# Side-chain substitutions in a minibinder against a Tim44-like domain

The target was a Tim44-like domain-containing protein from Burkholderiales.

Target sequence: MSLNKAAPAPQAWGVPADFDTDAFLRHAKASFIRMQAAWDKGDVNDLREFTTPEVFAELKMQIQERGPNADYTDVVEIGAQLLGIETTATDYLASVQFSGQIRTAPNAPTEPLNEVWNMSKPLSGNGGWVLAGIQQIA

Starting binder sequence: GLSPRERRRMRRLTANLKILIIFDEGAERHLREVLAAGDPDAEEEIEFLKQMVELFDRKIRQTLERLAQ

Structure prediction before any mutation:
Amino acid sequence: MSLNKAAPAPQAWGVPADFDTDAFLRHAKASFIRMQAAWDKGDVNDLREFTTPEVFAELKMQIQERGPNADYTDVVEIGAQLLGIETTATDYLASVQFSGQIRTAPNAPTEPLNEVWNMSKPLSGNGGWVLAGIQQIA
Amino acid sequence: GLSPRERRRMRRLTANLKILIIFDEGAERHLREVLAAGDPDAEEEIEFLKQMVELFDRKIRQTLERLAQ
């Protein structure tokens, strides 16, 4: 019997002493849900506000290619694990693993969610955390 | 030359690559620090950091492949 589980133990590196990890992860999960809804509806104003310019440009292009029809995502379960924080000269960067279950059509079976979001926040000023990159694990 | 759409895609992939490299180097640095400390209770932390280095290495390679397309 293997004692090792698929998910690693949460031992995030680089976490600043005053960093409120619980509050950050609550915000990250809310951001995931909000961004998924904005993506499904093609709400470019929400996408612009909560992404870097580079991510926004890609998402806007994909929305334009998809056309006017809304997409569907129901987030049935979501957990978040902070993997690490890196501090650059201008920004905090946080890597967050989201896991859970989603449904991509009404009444469809759930599917596993497993993604890493790289988020950034300026060291100074009033800017909040925005999505800077997504890495799909599966 | 590249179309405006292709230029935007390349900028996103390049920005993503920079972030991936930062996290890969960070995970490697922390792994080296944990190994150097020699803490006998750090086995799970070492395994986690090795998995993170491999994850970010893999995503860097995938991103480089997409940039080459």
């Amino acid at each position: 019997m293997s004692l090792n589980k698929a998910a690693p133990a949460p031992q995030a590196w680089g976490v600043p002493a005053d960093f409120d990890t619980d509050a950050f992860l609550r915000h990250a999960k809310a951001s995931f849900i909000r961004m998924q809804a904005a993506w499904d509806k093609g709400d470019v104003n929400d996408l612009r506000e909560f992404t870097t310019p580079e991510v926004f440009a890609e998402l806007k292009m994909q929305i334009q290619e998809r056309g006017p029809n809304a997409d569907y995502t129901d987030v049935v379960e979501i957990g978040a694990q902070l993997l690490g924080i890196e501090t650059t000269a201008t920004d905090y960067l946080a890597s967050v693993q989201f896991s859970g279950q989603i449904r991509t059509a009404p009444n469809a079976p759930t599917e596993p969610l497993n993604e890493v979001w790289n988020m950034s926040k300026p060291l100074s000023g009033n800017g909040g955390w925005v999505l800077a990159g997504i890495q799909q694990i599966a | 030359g590249l179309s405006p759409r292709e230029r935007r895609r390349m900028r996103r992939l390049t920005a993503n690559l920079k972030i991936l490299i930062i996290f890969d180097e960070g995970a490697e640095r922390h792994l080296r620090e944990v190994l150097a400390a020699g803490d006998p209770d750090a086995e799970e932390e070492i395994e986690f950091l090795k998995q993170m280095v491999e994850l970010f290495d893999r995503k860097i390679r995938q991103t480089l492949e997409r940039l080459a397309q």

All structures were computed rather than measured, as was every judgment that a substitution strengthened, weakened or maintained binding.

## Around the target's Trp13

The first binder mutant, Gly26→Arg, was predicted to impair binding severely. In the starting design, which served as the baseline, this helix 1 glycine lay at the fringe of the target's Trp13 and Glu86. With arginine, the binder could not be placed reliably on the target. Crowding by the long side chain was a plausible cause.

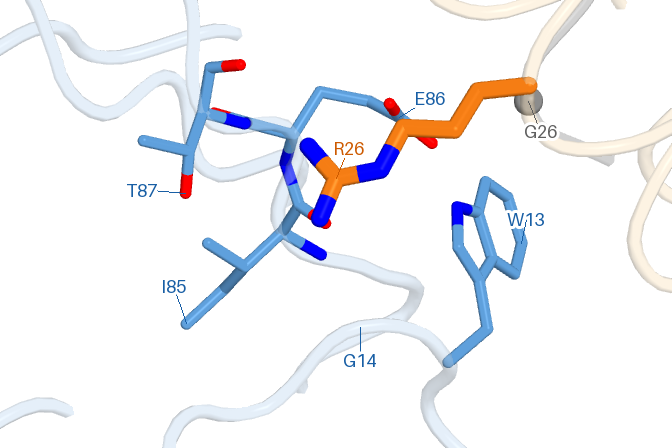
Gly26→Arg laid onto the baseline pose near target Trp13 and Glu86, with the old residue in gray, the new one in orange and target residues in blue. Here and below, any dashes link polar atoms that lie close in one sampled model; only those that persist from model to model count as bonds in the text.

Phe48→Tyr, in binder helix 2, was predicted to be harmless but offered no gain. Phenylalanine had rested against target Gln11, Trp13 and Leu83. Tyrosine kept the Gln11 contact and exchanged the remaining packing for a hydrogen bond to the Leu83 backbone, while binder Phe23 gained contact with Trp13. These changes apparently balanced, and phenylalanine was retained.

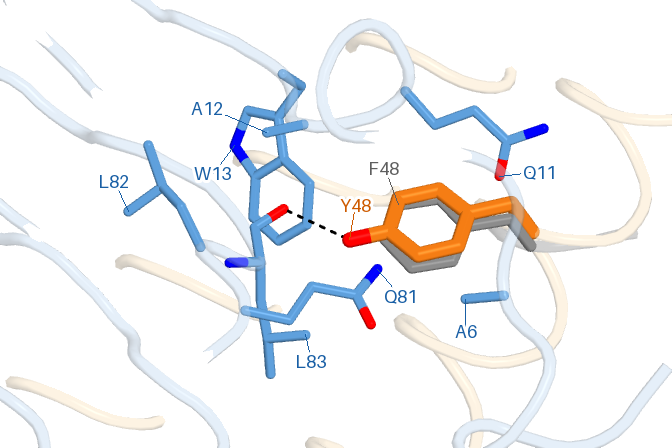
Phe48→Tyr beside target Gln11, Trp13 and Leu83.

With Phe48→Met, computed binding went down sharply. Methionine lay against target Pro10 instead of the ring's former partners, and binder Asn16 lost its hydrogen bond to target Gln135. Although hydrophobic, the flexible chain probably could not stand in for a broad, flat ring.

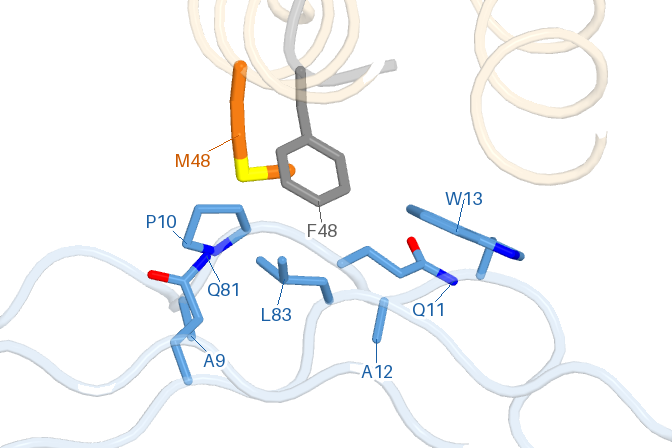
Phe48→Met with target Pro10, Trp13 and Leu83.

Gly26→Phe had a strongly negative predicted effect. As with arginine, glycine's marginal contact with the target gave way to a complex too uncertain to interpret. Since charged and aromatic replacements fared alike, their shared bulk was the likelier problem, although no small replacement was tested.

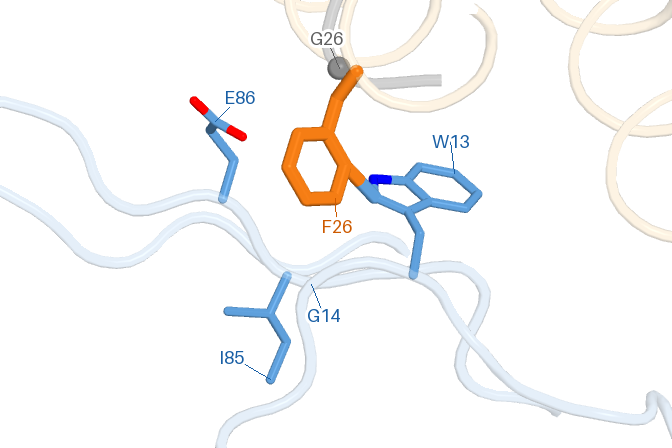
Gly26→Phe near target Trp13, Ile85 and Glu86.

## The target's helical patch and neighboring strands

Arg8→Ala, in binder helix 1, was predicted to improve binding. Arginine had only grazed Ala57 in a target helix, whereas alanine settled against it. Binder Arg5 and Arg9 also gained packing against target Glu65 and Glu58, respectively. A methyl group suits a small nonpolar partner, and removing the long side chain may have let its neighbors fit more closely. This mutant became the baseline.

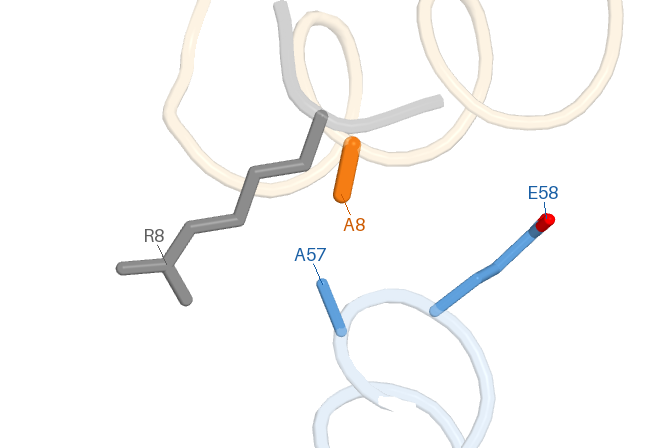
Arg8→Ala opposite target Ala57 and Glu58.

Computed binding fell steeply with Ala15→Leu. Both residues, situated midway along binder helix 1, packed against target Glu54, so the contacts did not explain the loss. One possibility was that the space accommodated a methyl group but not a larger, branched side chain.

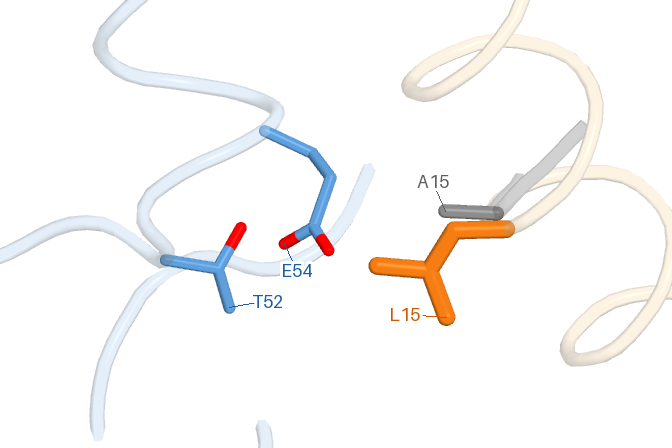
Ala15→Leu beside target Thr52 and Glu54.

Phe56→Trp, in binder helix 2, was predicted to be harmful. Phenylalanine had made only glancing contact with target Trp13, Ser95 and Asn118, while tryptophan pressed against Ser95 and Val116 on the target's strands. The added packing brought no benefit, perhaps because the larger ring fitted awkwardly.

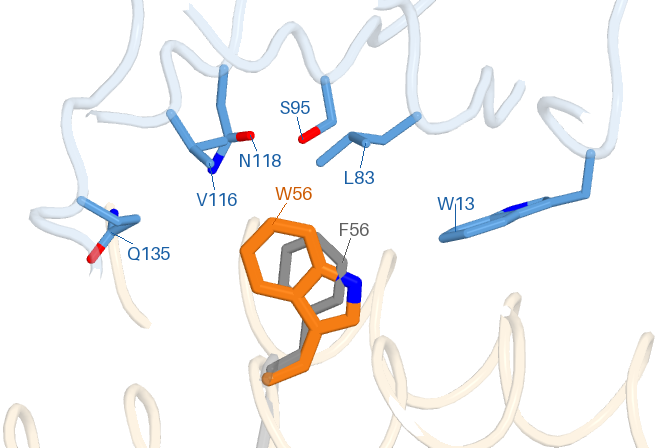
Phe56→Trp among target Trp13, Ser95, Val116 and Asn118.

## Binder helix 2 and the target's N-terminal loop

Phe48→Tyr, now made on the baseline containing Ala8, left computed binding essentially unchanged. Phenylalanine's packing with target Pro10, Trp13 and Leu83 gave way to contact with Gln11 and the Leu83 backbone hydrogen bond seen earlier. This time binder Phe56 gained contact with Trp13, possibly offsetting part of the loss. The substitution was not kept.

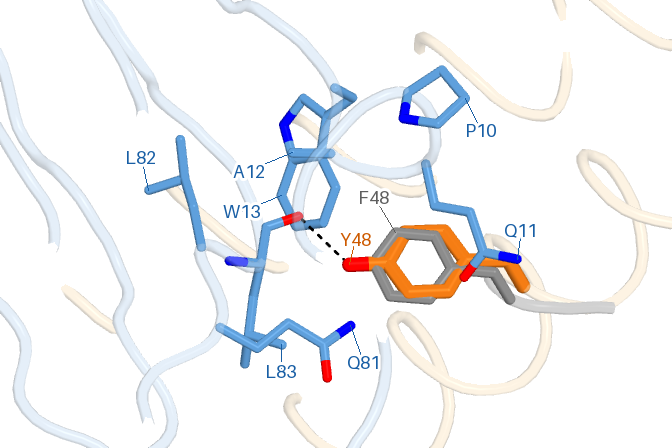
Phe48→Tyr with target Pro10, Gln11, Trp13 and Leu83.

Phe48→Val was predicted to be very harmful. The short, branched side chain retained target Pro10 but lost Trp13 and Leu83, and binder Arg9 no longer packed against target Glu58. Together with the methionine and tyrosine mutants, this suggested that the position needed an aromatic ring able to span from the loop to the strand bearing Leu83.

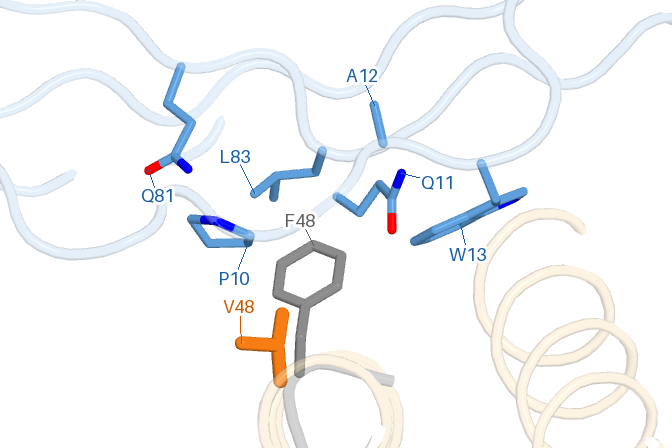
Phe48→Val near target Pro10, Trp13 and Leu83.

For Leu49→Gln, the predicted effect was large and negative. Leucine had packed against target Trp13, but glutamine merely brushed it and the nearby Pro10 and Gln11. Binder His30 and Glu45 picked up contacts with this loop, while binder Ala8, Arg9 and Ile19 lost packing elsewhere. A polar amide was probably a poor replacement for hydrocarbon beside the tryptophan ring.

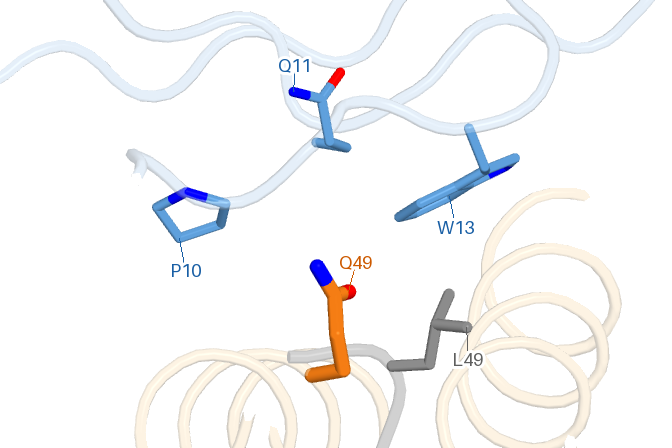
Leu49→Gln alongside target Pro10, Gln11 and Trp13.

## Along binder helix 1

Arg11→Lys was predicted to be neutral. Arginine had skirted target Glu54 and Ala57, and lysine remained loosely associated with Glu54. Binder Arg12 gained packing with Glu54, while binder Ile19 lost it with target Ala132. Preserving the charge at a peripheral position apparently changed little, and the baseline stood.

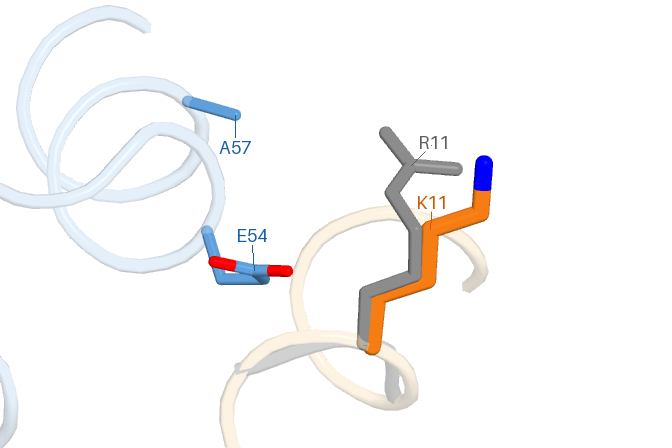
Arg11→Lys near target Glu54 and Ala57.

Computed binding held steady with His30→Arg, which was not adopted. Both side chains lay against target Trp13. Arginine's flat guanidinium group and aliphatic stem can each sit against an aromatic ring, which may explain why it could replace histidine.

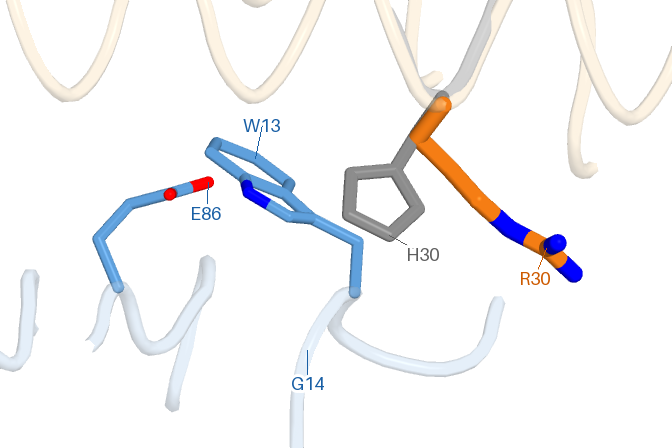
His30→Arg with target Trp13, Gly14 and Glu86.

Phe23→Leu was predicted to impair binding. Phenylalanine had reached from target Trp13 across the strand residues Ile85, Glu86, Leu93, Ala94, Ser95 and Asn118. Leucine kept only Glu86, Ser95 and Asn118. The smaller side chain presumably left this broad surface underfilled, despite new contacts from binder Ile22 to target Thr88 and from binder Phe56 to Trp13.

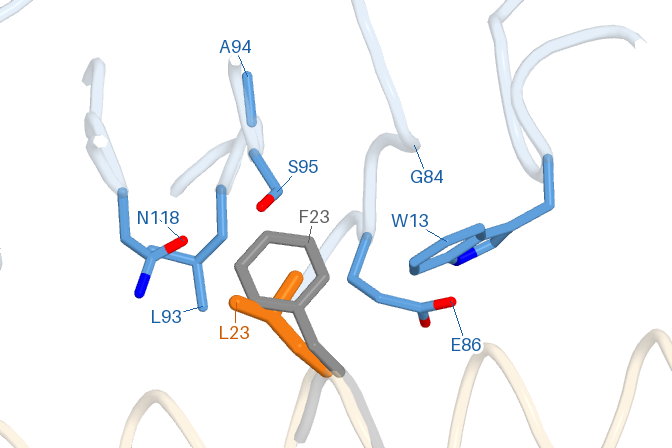
Phe23→Leu over target Glu86, Leu93, Ser95 and Asn118.

Ile22→Arg lowered computed binding. Arginine preserved isoleucine's contacts with target Glu86 and Leu93, added packing with Thr88, and formed a hydrogen bond to the Thr87 backbone. The contacts alone therefore did not account for the result. The cost of immobilizing a flexible, charged side chain and stripping away its water may have outweighed the additions.

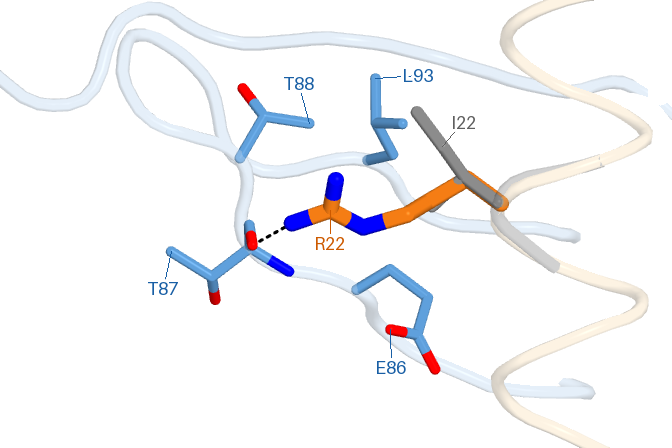
Ile22→Arg beside target Glu86, Thr87, Thr88 and Leu93.

His30→Phe made no appreciable difference to predicted binding. Phenylalanine maintained the contact with target Trp13 and extended it to Gly14. Histidine, arginine and phenylalanine thus all served, suggesting that a flat group beside the tryptophan sufficed whatever its polarity. Histidine stayed in the baseline.

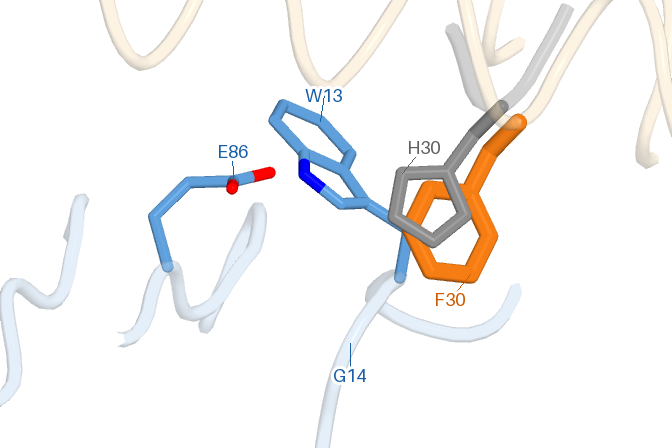
His30→Phe next to target Trp13 and Gly14.

Arg12→Phe was predicted to be helpful. Arginine had packed against target Val55 and Glu58 and formed a salt bridge with the latter. Phenylalanine kept both packing partners, while binder Arg5 and Arg9 formed new salt bridges to Glu58. Elsewhere, binder Asn16 lost its hydrogen bond to target Gln135, and binder Ile19 its packing with target Leu93. The ring probably suited the nonpolar Val55 better, with the nearby arginines taking over the charge pairing. This substitution was carried forward.

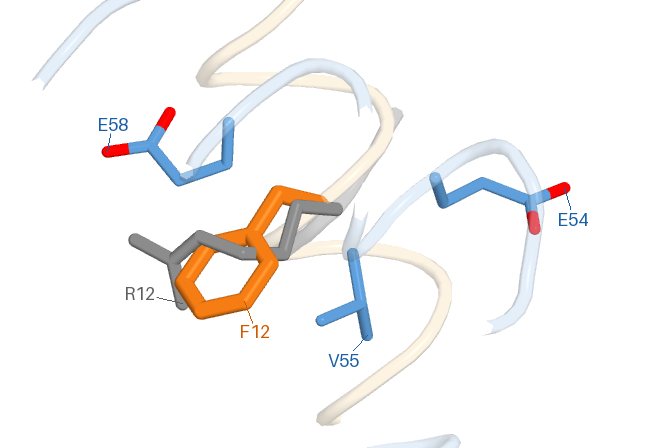
Arg12→Phe facing target Glu54, Val55 and Glu58.

## The interface as a whole

The best design was Arg8→Ala/Arg12→Phe. Its predicted binding was far better than that of the starting design, and its interface was modelled with confidence.

Final binder sequence: GLSPRERARMRFLTANLKILIIFDEGAERHLREVLAAGDPDAEEEIEFLKQMVELFDRKIRQTLERLAQ

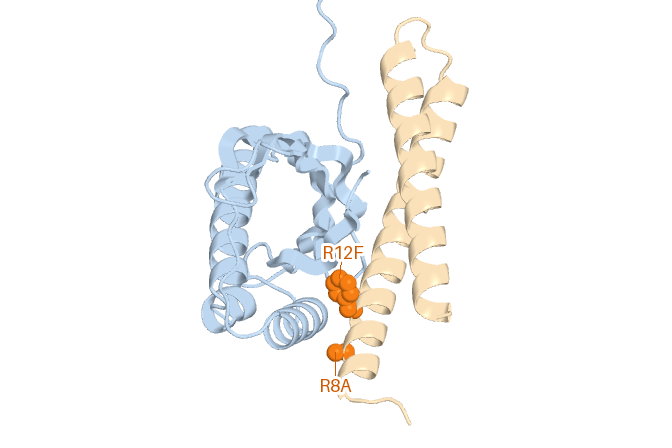
The final complex, with the target in pale blue, the binder in pale orange and the Arg8→Ala/Arg12→Phe side chains as orange spheres.

The predictions favored a binder that surrounded target Trp13 and covered the adjoining strands with mostly nonpolar side chains. On the binder, this meant phenylalanine at position 23, phenylalanine or tyrosine at 48, leucine at 49 and isoleucine at 22. Against the target's helical patch, they favored a small residue at binder position 8 and an aromatic one at 12, with binder Arg5 and Arg9 pairing with the target's glutamates. Those arginines were never varied, so their role rested on the modelled contacts alone. Binder position 11 tolerated lysine, and position 30 accepted arginine or phenylalanine.

The predictions disfavored added bulk at binder Ala15, Gly26 and Phe56, loss of the ring at 23 or 48, and polar or charged replacements at 22 and 49. A side chain whose size and polarity matched its site was a better guide than one that simply touched more of the target.